# A helical minibinder for a Xanthomonadaceae sce7726 family protein

The starting design is a 63-residue minibinder that lays two helices against a sce7726 family protein from Xanthomonadaceae.

Target sequence: MNKLADKRIRSALKSHLARSTPVAILDEVRVHNGNAIADVVTVDEAVAHCYEIKGEGDEIRRIVRQGSFYDLAFIKTTLVTTLNHLPTATSIAPLHWGILVAMEGKSDVVFRRVRAARRSPYFNKEVALLTLWRSELISLCSGSDDQLKRLSREKLAAKIAVERPVKEITYHIGDLLVKRQTNRRWSLTM

Starting binder: MALSKEELGFLLKAYIHQVQMAKKDGDEDAKKDAKAFKAIFQEFLGDHLGDDDDDDDDDDRRR

Predicted complex (target, then binder):
């Protein structure tokens, strides 16, 4: 193995995270109407945790812009990067972000946790709800289907955010993200 | 398992940054992070320098 590229780290990261048996592990979760894409998201106990991967050849400073979207959308964010980026990562990553470093092991990529993730102080109900598909947002609303289908995703998210506290919203988002993984498994077994 | 001298250098620089941030913020989570990072750095420094550089109170080298 010549290089710790994003795809190689992603594969190893998912195996690493599976050891703690999260309720779901998802790839490429769209945030802010697709303006950002979280590389890996785990769901555990109603906590959606975003893992952003910066491989050996990536531009580490891009996390500054990407991070503002993740901090609004997810309870926790962890940067997963490599040793060459680690000094910059510890300097520029928000303090509430976790940091995992990927390293070459004998047979596979191994990880060490440099910093534990803390809850984002910027979590926003509406932005978090916009990680959901339109049909998922409608499933959280009360009202007639005809009226709800006329609302934009942004208006659906705003309606839910006004009506429900953060704890309920994080639970419902987590539950719906888990259902995405379950439906995918059934498709693969057809 | 064994890190190159260049890789240890990256790890040392990152450790220094973490310690500086822990001193500046003074919060308990930052202190825990710095302590955990110290253990990682000492693990790989020991592999690089050989047999007897792990003389500390928080001995995680057997795990």
């Amino acid at each position: 193995m010549n290089k710790l590229a994003d795809k190689r780290i992603r594969s190893a990261l998912k195996s690493h995270l599976a050891r703690s048996t999260p309720v779901a592990i998802l790839d490429e979760v769209r945030v802010h109407n697709g303006n950002a894409i979280a590389d890996v998201v785990t769901v555990d106990e109603a906590v959606a945790h975003c893992y952003e991967i910066k491989g050996e050849g990536d531009e580490i400073r891009r996390i500054v812009r990407q991070g503002s979207f993740y901090d609004l959308a997810f309870i926790k964010t962890t940067l997963v990067t490599t040793l060459n980026h680690l000094p910059t990562a510890t300097s520029i990553a928000p303090l509430h972000w976790g940091i995992l470093v990927a390293m070459e092991g004998k047979s596979d990529v191994v990880f060490r946790r440099v910093r534990a993730a803390r809850r984002s102080p910027y979590f926003n109900k509406e932005v978090a709800l916009l990680t959901l598909w339109r049909s998922e947002l409608i499933s959280l609303c009360s009202g007639s289907d005809d009226q709800l289908k006329r609302l934009s995703r942004e208006k659906l998210a705003a309606k839910i955010a006004v009506e429900r506290p953060v704890k309920e919203i994080t639970y419902h988002i987590g539950d719906l993200l888990v259902k995405r993984q379950t439906n995918r498994r059934w498709s693969l077994t057809m | 398992m064994a890190l190159s001298k260049e890789e240890l250098g990256f790890l040392l620089k990152a450790y220094i940054h973490q310690v500086q941030m822990a001193k500046k913020d003074g919060d308990e989570d930052a202190k825990k992070d710095a302590k955990a990072f110290k253990a990682i750095f000492q693990e790989f420094l020991g592999d690089h320098l050989g047999d007897d550089d792990d003389d500390d109170d928080d001995d995680d080298r057997r795990r």

The binder's first helix runs along target Leu83, Leu86, Pro87 and Thr90, reaching Leu95. Its second covers target Met103 and Val114 and sets acidic side chains against Arg112 and Arg118. All structures here are computed, so every effect on binding is a prediction rather than a measurement.

Each variant adds binder mutations to the baseline, the best design so far.

## 1. Phe10Tyr/His17Asn

Phe10 rests on target Leu83, Asn84 and Pro87, while His17 touches Pro87 and hydrogen-bonds to its backbone and to Thr90. The pair gives a predicted gain and becomes the baseline.

Tyr10 keeps the same partners. Asn17 preserves both hydrogen bonds but leans on Thr90 instead of Pro87. A compact amide may fit this polar site better, though either mutation could be responsible.

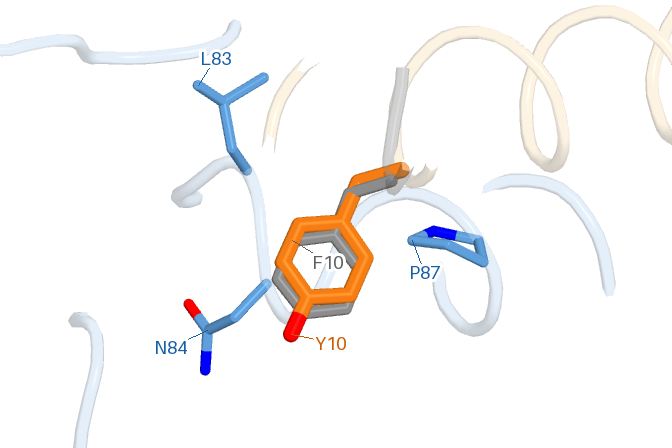
Phe10Tyr, with the old side chain in gray, the new in orange, and target Leu83, Asn84 and Pro87 in blue. In every panel, a dashed line is a polar contact in that particular model; some don't hold up in repeat predictions, and the text doesn't count them.

## 2. Leu3Phe/Lys13Tyr

Aromatic rings replace Leu3, which touches target Leu83, and Lys13, which lies against Pro87. The predicted loss is large, and the baseline stands. The binder cannot be placed reliably, perhaps because one or both rings fit poorly where more flexible chains sit.

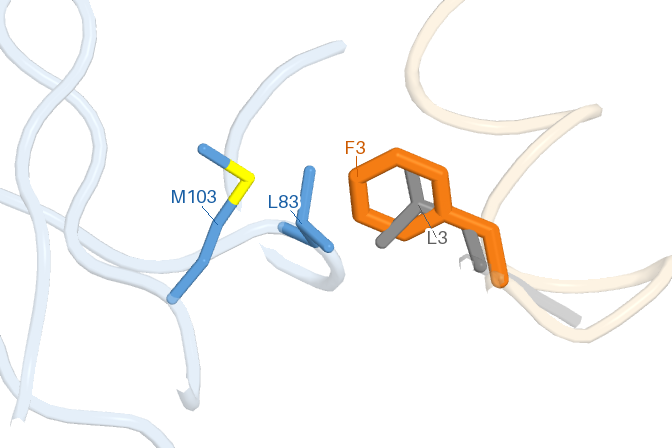
Leu3Phe beside target Leu83 and Met103.

## 3. Ala14Leu

Ala14, in the first helix, tucks its methyl group against target Leu86 and Thr90. Leucine is predicted to be severely damaging and is dropped. No dependable binding arrangement emerges, suggesting that the helices approach too closely here for a larger side chain.

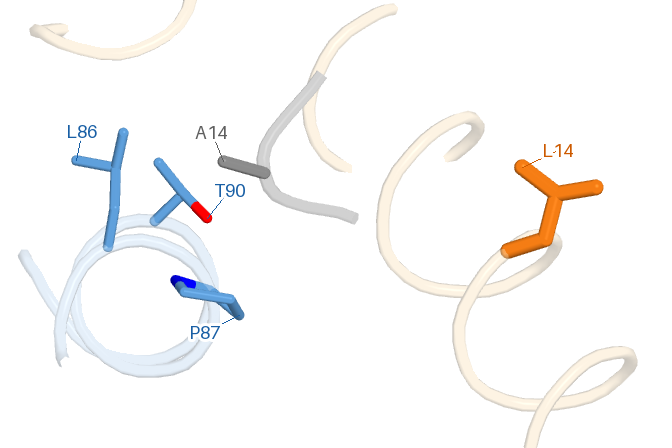
Ala14Leu laid onto the baseline pose, with target Leu86, Pro87 and Thr90.

## 4. Met21Asn/Asp29Glu/Glu43Thr

Met21 touches target Leu95, and Glu43 pairs with Arg112. Asp29 holds Arg118 through packing, a salt bridge and a backbone hydrogen bond. The three mutations are predicted to be tolerated, leaving the baseline as it is.

Asn21 still reaches Leu95, but Glu29 merely rests against Arg118 and Thr43 has no lasting partner. Binder Gln18 gains packing with Val114, while Ala14 loses Thr90. The two salt bridges may be dispensable, or their loss may be offset.

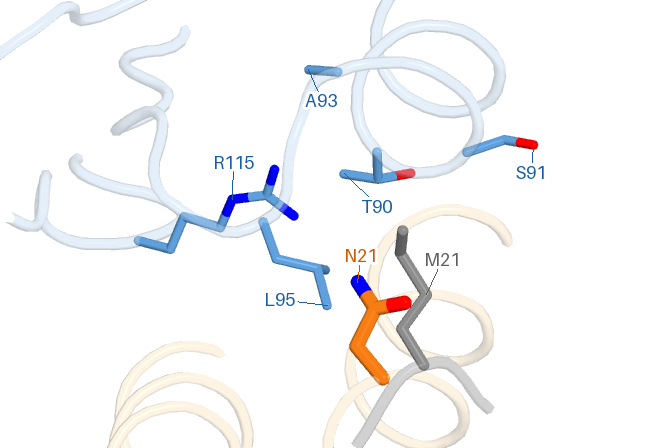
Met21Asn among target Thr90, Ser91, Leu95 and Arg115.

## 5. Asp29Asn/Phe44Lys

This variant neutralizes Asp29, a partner of target Arg118, and puts a charge in place of Phe44, which covers Met103. A large predicted loss rules it out.

Its placement is uncertain. Since variant 4 tolerates losing the Asp29 salt bridge, the likelier cause is lysine facing a nonpolar methionine, although neither mutation is tested alone.

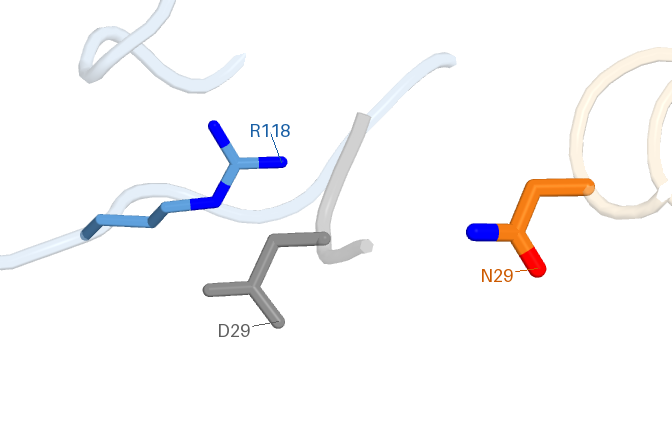
Asp29Asn superimposed on the baseline pose, beside target Arg118.

## 6. Phe37Thr

Phe37 projects from the second helix onto Val114 in a target strand. Threonine brings a large predicted gain and is carried forward.

Thr37 only grazes Val114, but binder Ile40 now settles against Arg112 and Val114, and Leu3 reaches Met103. Gln18 loses a hydrogen bond to Arg115. Removing the bulky ring probably lets the neighboring part of the helix seat better.

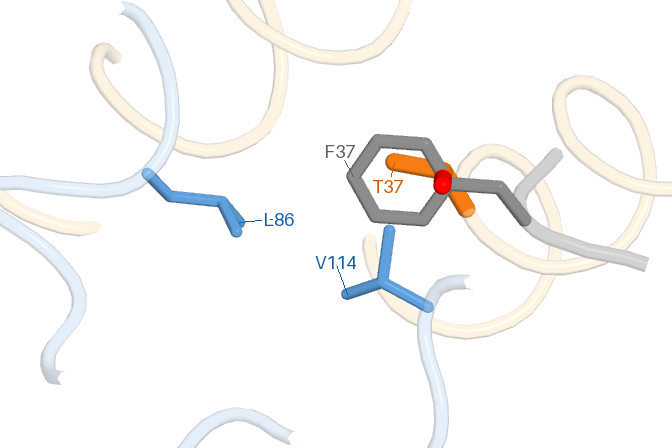
Phe37Thr with target Leu86 and Val114.

## 7. Ala14Gln

Ala14, now touching only target Leu86, becomes a long, polar glutamine. The mutation is predicted to be highly damaging, so alanine stays. Again the binder finds no convincing position. Similar results from leucine and glutamine point to size more than polarity.

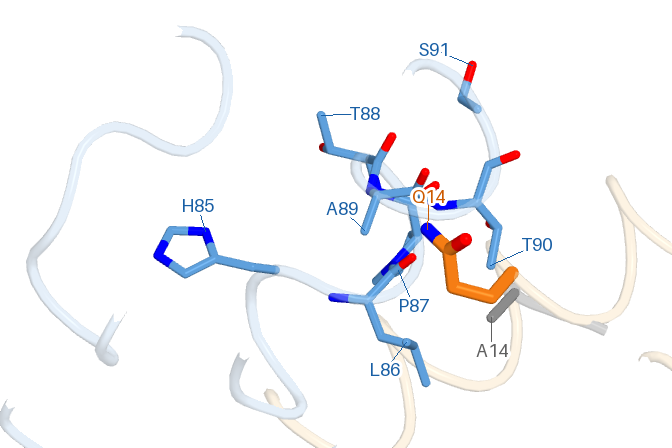
Ala14Gln laid onto the baseline pose, along target His85 through Ser91.

## 8. Met21Thr/Ala30Asp

Met21 lies against target Leu95, whereas Ala30 has no regular partner. Together the mutations are predicted to be advantageous, and both enter the baseline.

Thr21 retains Leu95, and Asp30 forms a salt bridge to Arg118 as binder Asp29 gives up its contacts there. Thr37 gains a hydrogen bond to the Val114 backbone. A better-placed carboxylate may help, but its effect cannot be separated from that of Thr21.

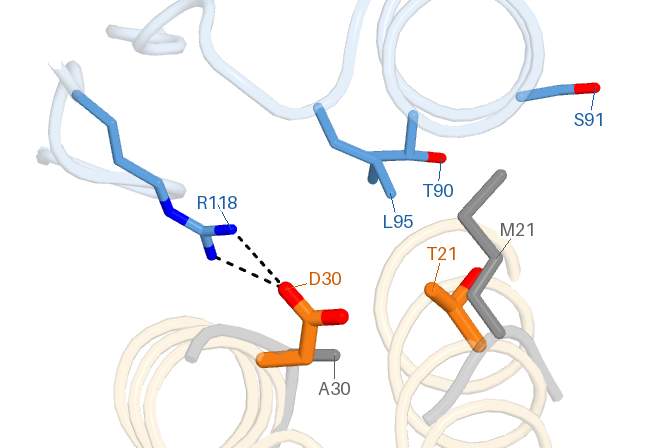
Met21Thr/Ala30Asp with target Thr90, Ser91, Leu95 and Arg118.

## 9. Asp33Ser/Ile40Met

Asp33 lies along target Arg115 and forms a salt bridge with Arg118, while Ile40 spans Arg112 and Val114. The result is a predicted loss, and the variant is set aside.

Ser33 keeps only Arg115, and Met40 only Arg112. Binder Asp27 and Asp29 engage Arg118 and Phe44 reaches Arg112, while Leu3 leaves Met103. The new contacts apparently fail to make up for those lost.

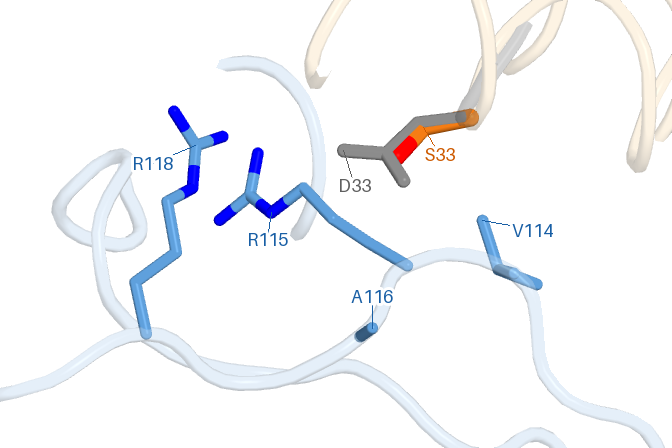
Asp33Ser near target Val114, Arg115, Ala116 and Arg118.

## 10. Ile40Met

Here Ile40, against target Arg112 and Val114, changes alone. Methionine is predicted to be tolerated, and the baseline is unchanged.

Met40 keeps Arg112 but not Val114, and binder Leu3 and Leu11 lose Met103 and Leu83, respectively. This neutral result implicates Asp33Ser in the preceding loss, plausibly through removal of its charge.

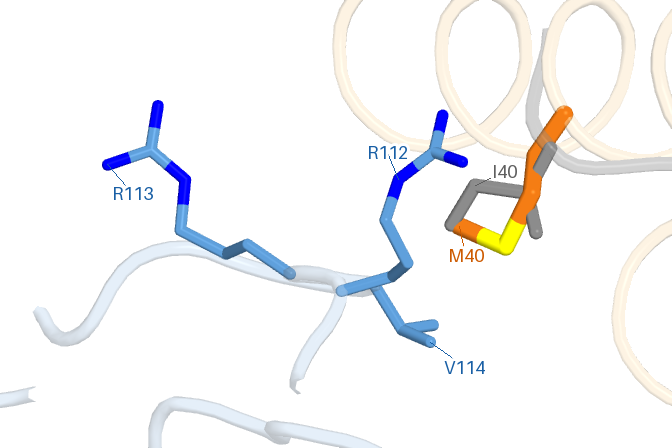
Ile40Met beside target Arg112, Arg113 and Val114.

## 11. Ala2Val/Leu49Ile/Arg63Gln

Ala2 and Arg63 lie at the binder's ends and Leu49 in its second helix, none in sustained contact with the target. The predicted effect is neutral, and the mutations are not kept. Their new side chains also stay off the interface, which probably explains the indifference.

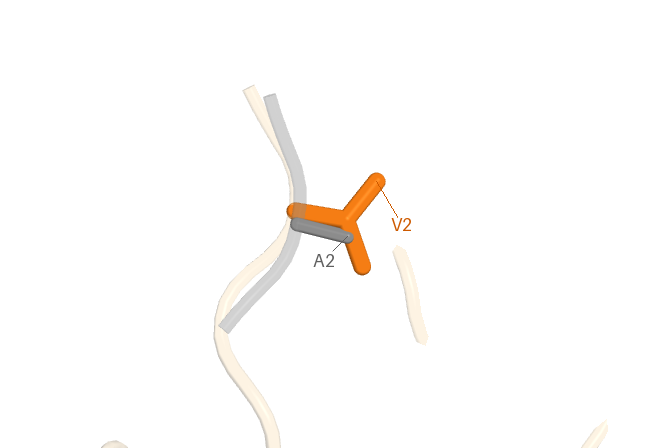
Ala2Val, with no target residue near enough to draw.

## 12. Gln18Trp/Asp33Asn

Gln18 touches target Thr90 and hydrogen-bonds to the Val114 backbone, while Asp33 engages Arg115 and Arg118. Replacing both causes a large predicted loss, so the baseline holds.

No reliable contacts can be assigned. Tryptophan may crowd a site suited to a slender amide, and asparagine cannot form a salt bridge. Either or both could matter.

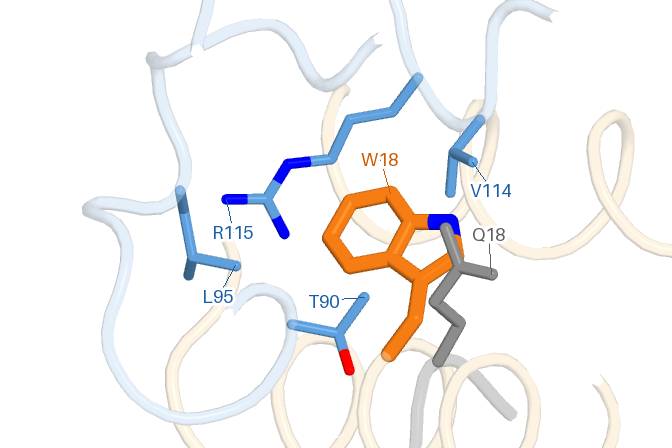
Gln18Trp among target Thr90, Leu95, Val114 and Arg115.

## 13. Glu43Lys

This mutation reverses the charge of Glu43, the salt-bridge partner of target Arg112. It is predicted to be damaging and is discarded.

Lys43 scarcely meets Arg112, and binder Ile40 loses Val114. Because neutral threonine is tolerated here in variant 4, repulsion between positive charges may matter more than the missing bridge.

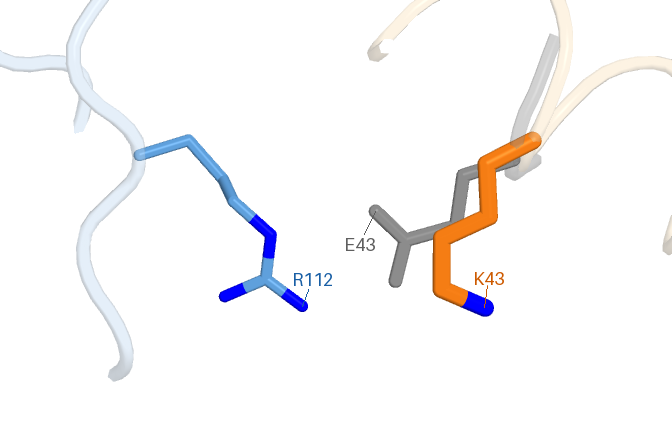
Glu43Lys beside target Arg112.

## 14. Asp58Ile/Asp59Arg

Both aspartates belong to the binder's acidic tail and lack a consistent target partner. Neither gain nor loss is predicted, and the baseline remains. Ile58 and Arg59 are equally unengaged, suggesting that these positions contribute little to recognition.

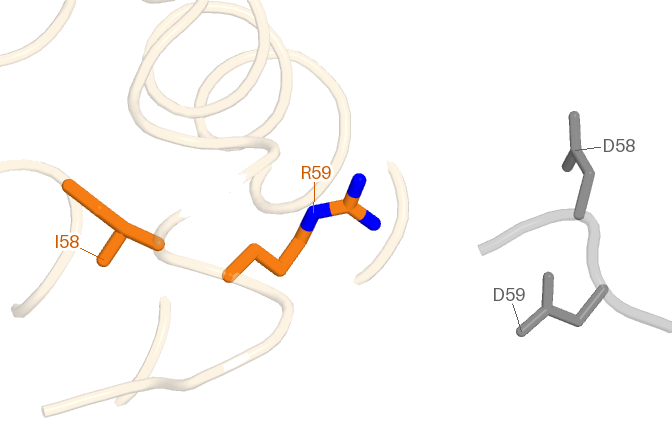
Asp58Ile/Asp59Arg, with the old binder laid onto the new pose and no target residue close enough to show.

## 15. Asp25Thr/Asp30Leu/Ile40Met

Asp25 brushes target Leu95, Asp30 pairs with Arg118, and Ile40 contacts Arg112 and Val114. A predicted gain makes this combination the baseline.

Thr25 still only skims Leu95. Leu30 lies against Arg115, binder Asp27 picks up a salt bridge to Arg118, Met40 keeps only Arg112, and Leu3 loses Met103. Since Ile40Met alone is neutral, the gain probably involves one or both of the other mutations. Leucine may suit the hydrocarbon stem of Arg115 while another acid serves Arg118.

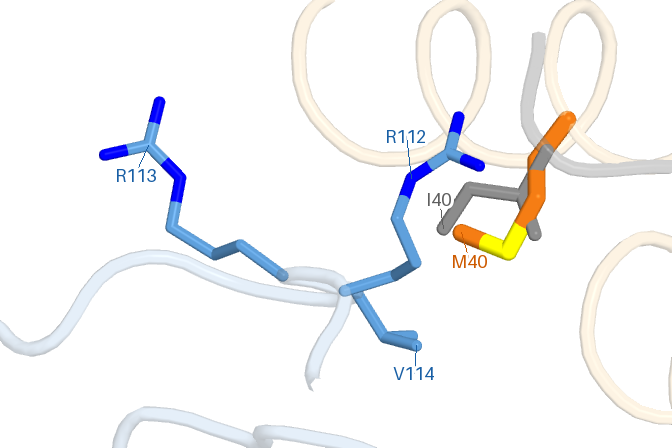
Ile40Met with target Arg112, Arg113 and Val114.

## 16. Lys13Arg/Ala14Asn/Met40Gln

Lys13, Ala14 and Met40 rest on target Pro87, Leu86 and Arg112, respectively. The variant is predicted to be severely damaging and is not adopted.

The binder sits differently: Asn14 hydrogen-bonds to the backbone of target Ile92, Arg13 grazes target Val64, and Gln40 brushes Thr90 and Ser91. Crowding at position 14 would fit the earlier results, though the other mutations may contribute.

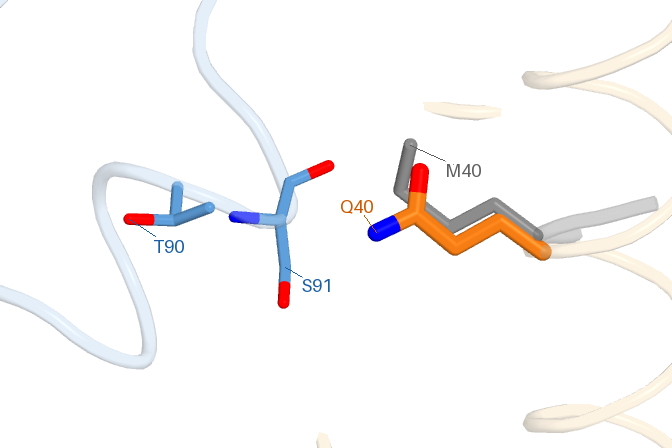
Met40Gln near target Thr90 and Ser91, with the old binder laid onto the new pose.

## What the target favors

The best design is variant 15, with a confidently modeled interface and a large predicted gain over the start. It carries Phe10Tyr/His17Asn/Met21Thr/Asp25Thr/Ala30Leu/Phe37Thr/Ile40Met.

Final binder: MALSKEELGYLLKAYINQVQTAKKTGDEDLKKDAKATKAMFQEFLGDHLGDDDDDDDDDDRRR

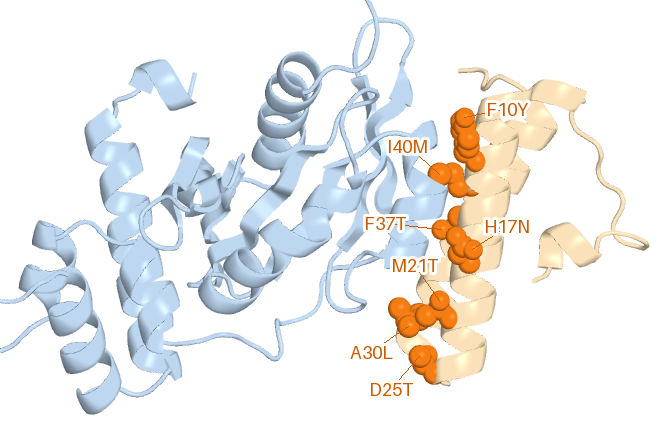
The final complex, with the target pale blue, the binder pale orange and side chains that differ from the start as orange spheres.

Along the binder's first helix and the loop before it, the predictions favor covering target Leu83 through Pro87 with Leu3, Glu7, Tyr10, Leu11 and Lys13, and keeping a small alanine at 14. The amides Asn17 and Gln18 supply hydrogen bonds to Thr90 and the target backbone, while a modest side chain at 21 suffices for Leu95.

On the second helix, threonine in place of phenylalanine at 37 is the clearest single predicted improvement. The favored design also sets nonpolar Leu30, Met40 and Phe44 against target Arg115, Arg112 and Met103. Acids flank the target's arginines, with Asp29 and the loop residue Asp27 at Arg118, Asp33 at Arg115 and Glu43 at Arg112, although some salt bridges appear replaceable.

The predictions argue against enlarging position 14 or placing a positive charge at 43. Less directly, they discourage removing the acid at 33, putting lysine at 44, or adding aromatic bulk at 3, 13 or 18. The mutations tried away from the interface offer no predicted benefit.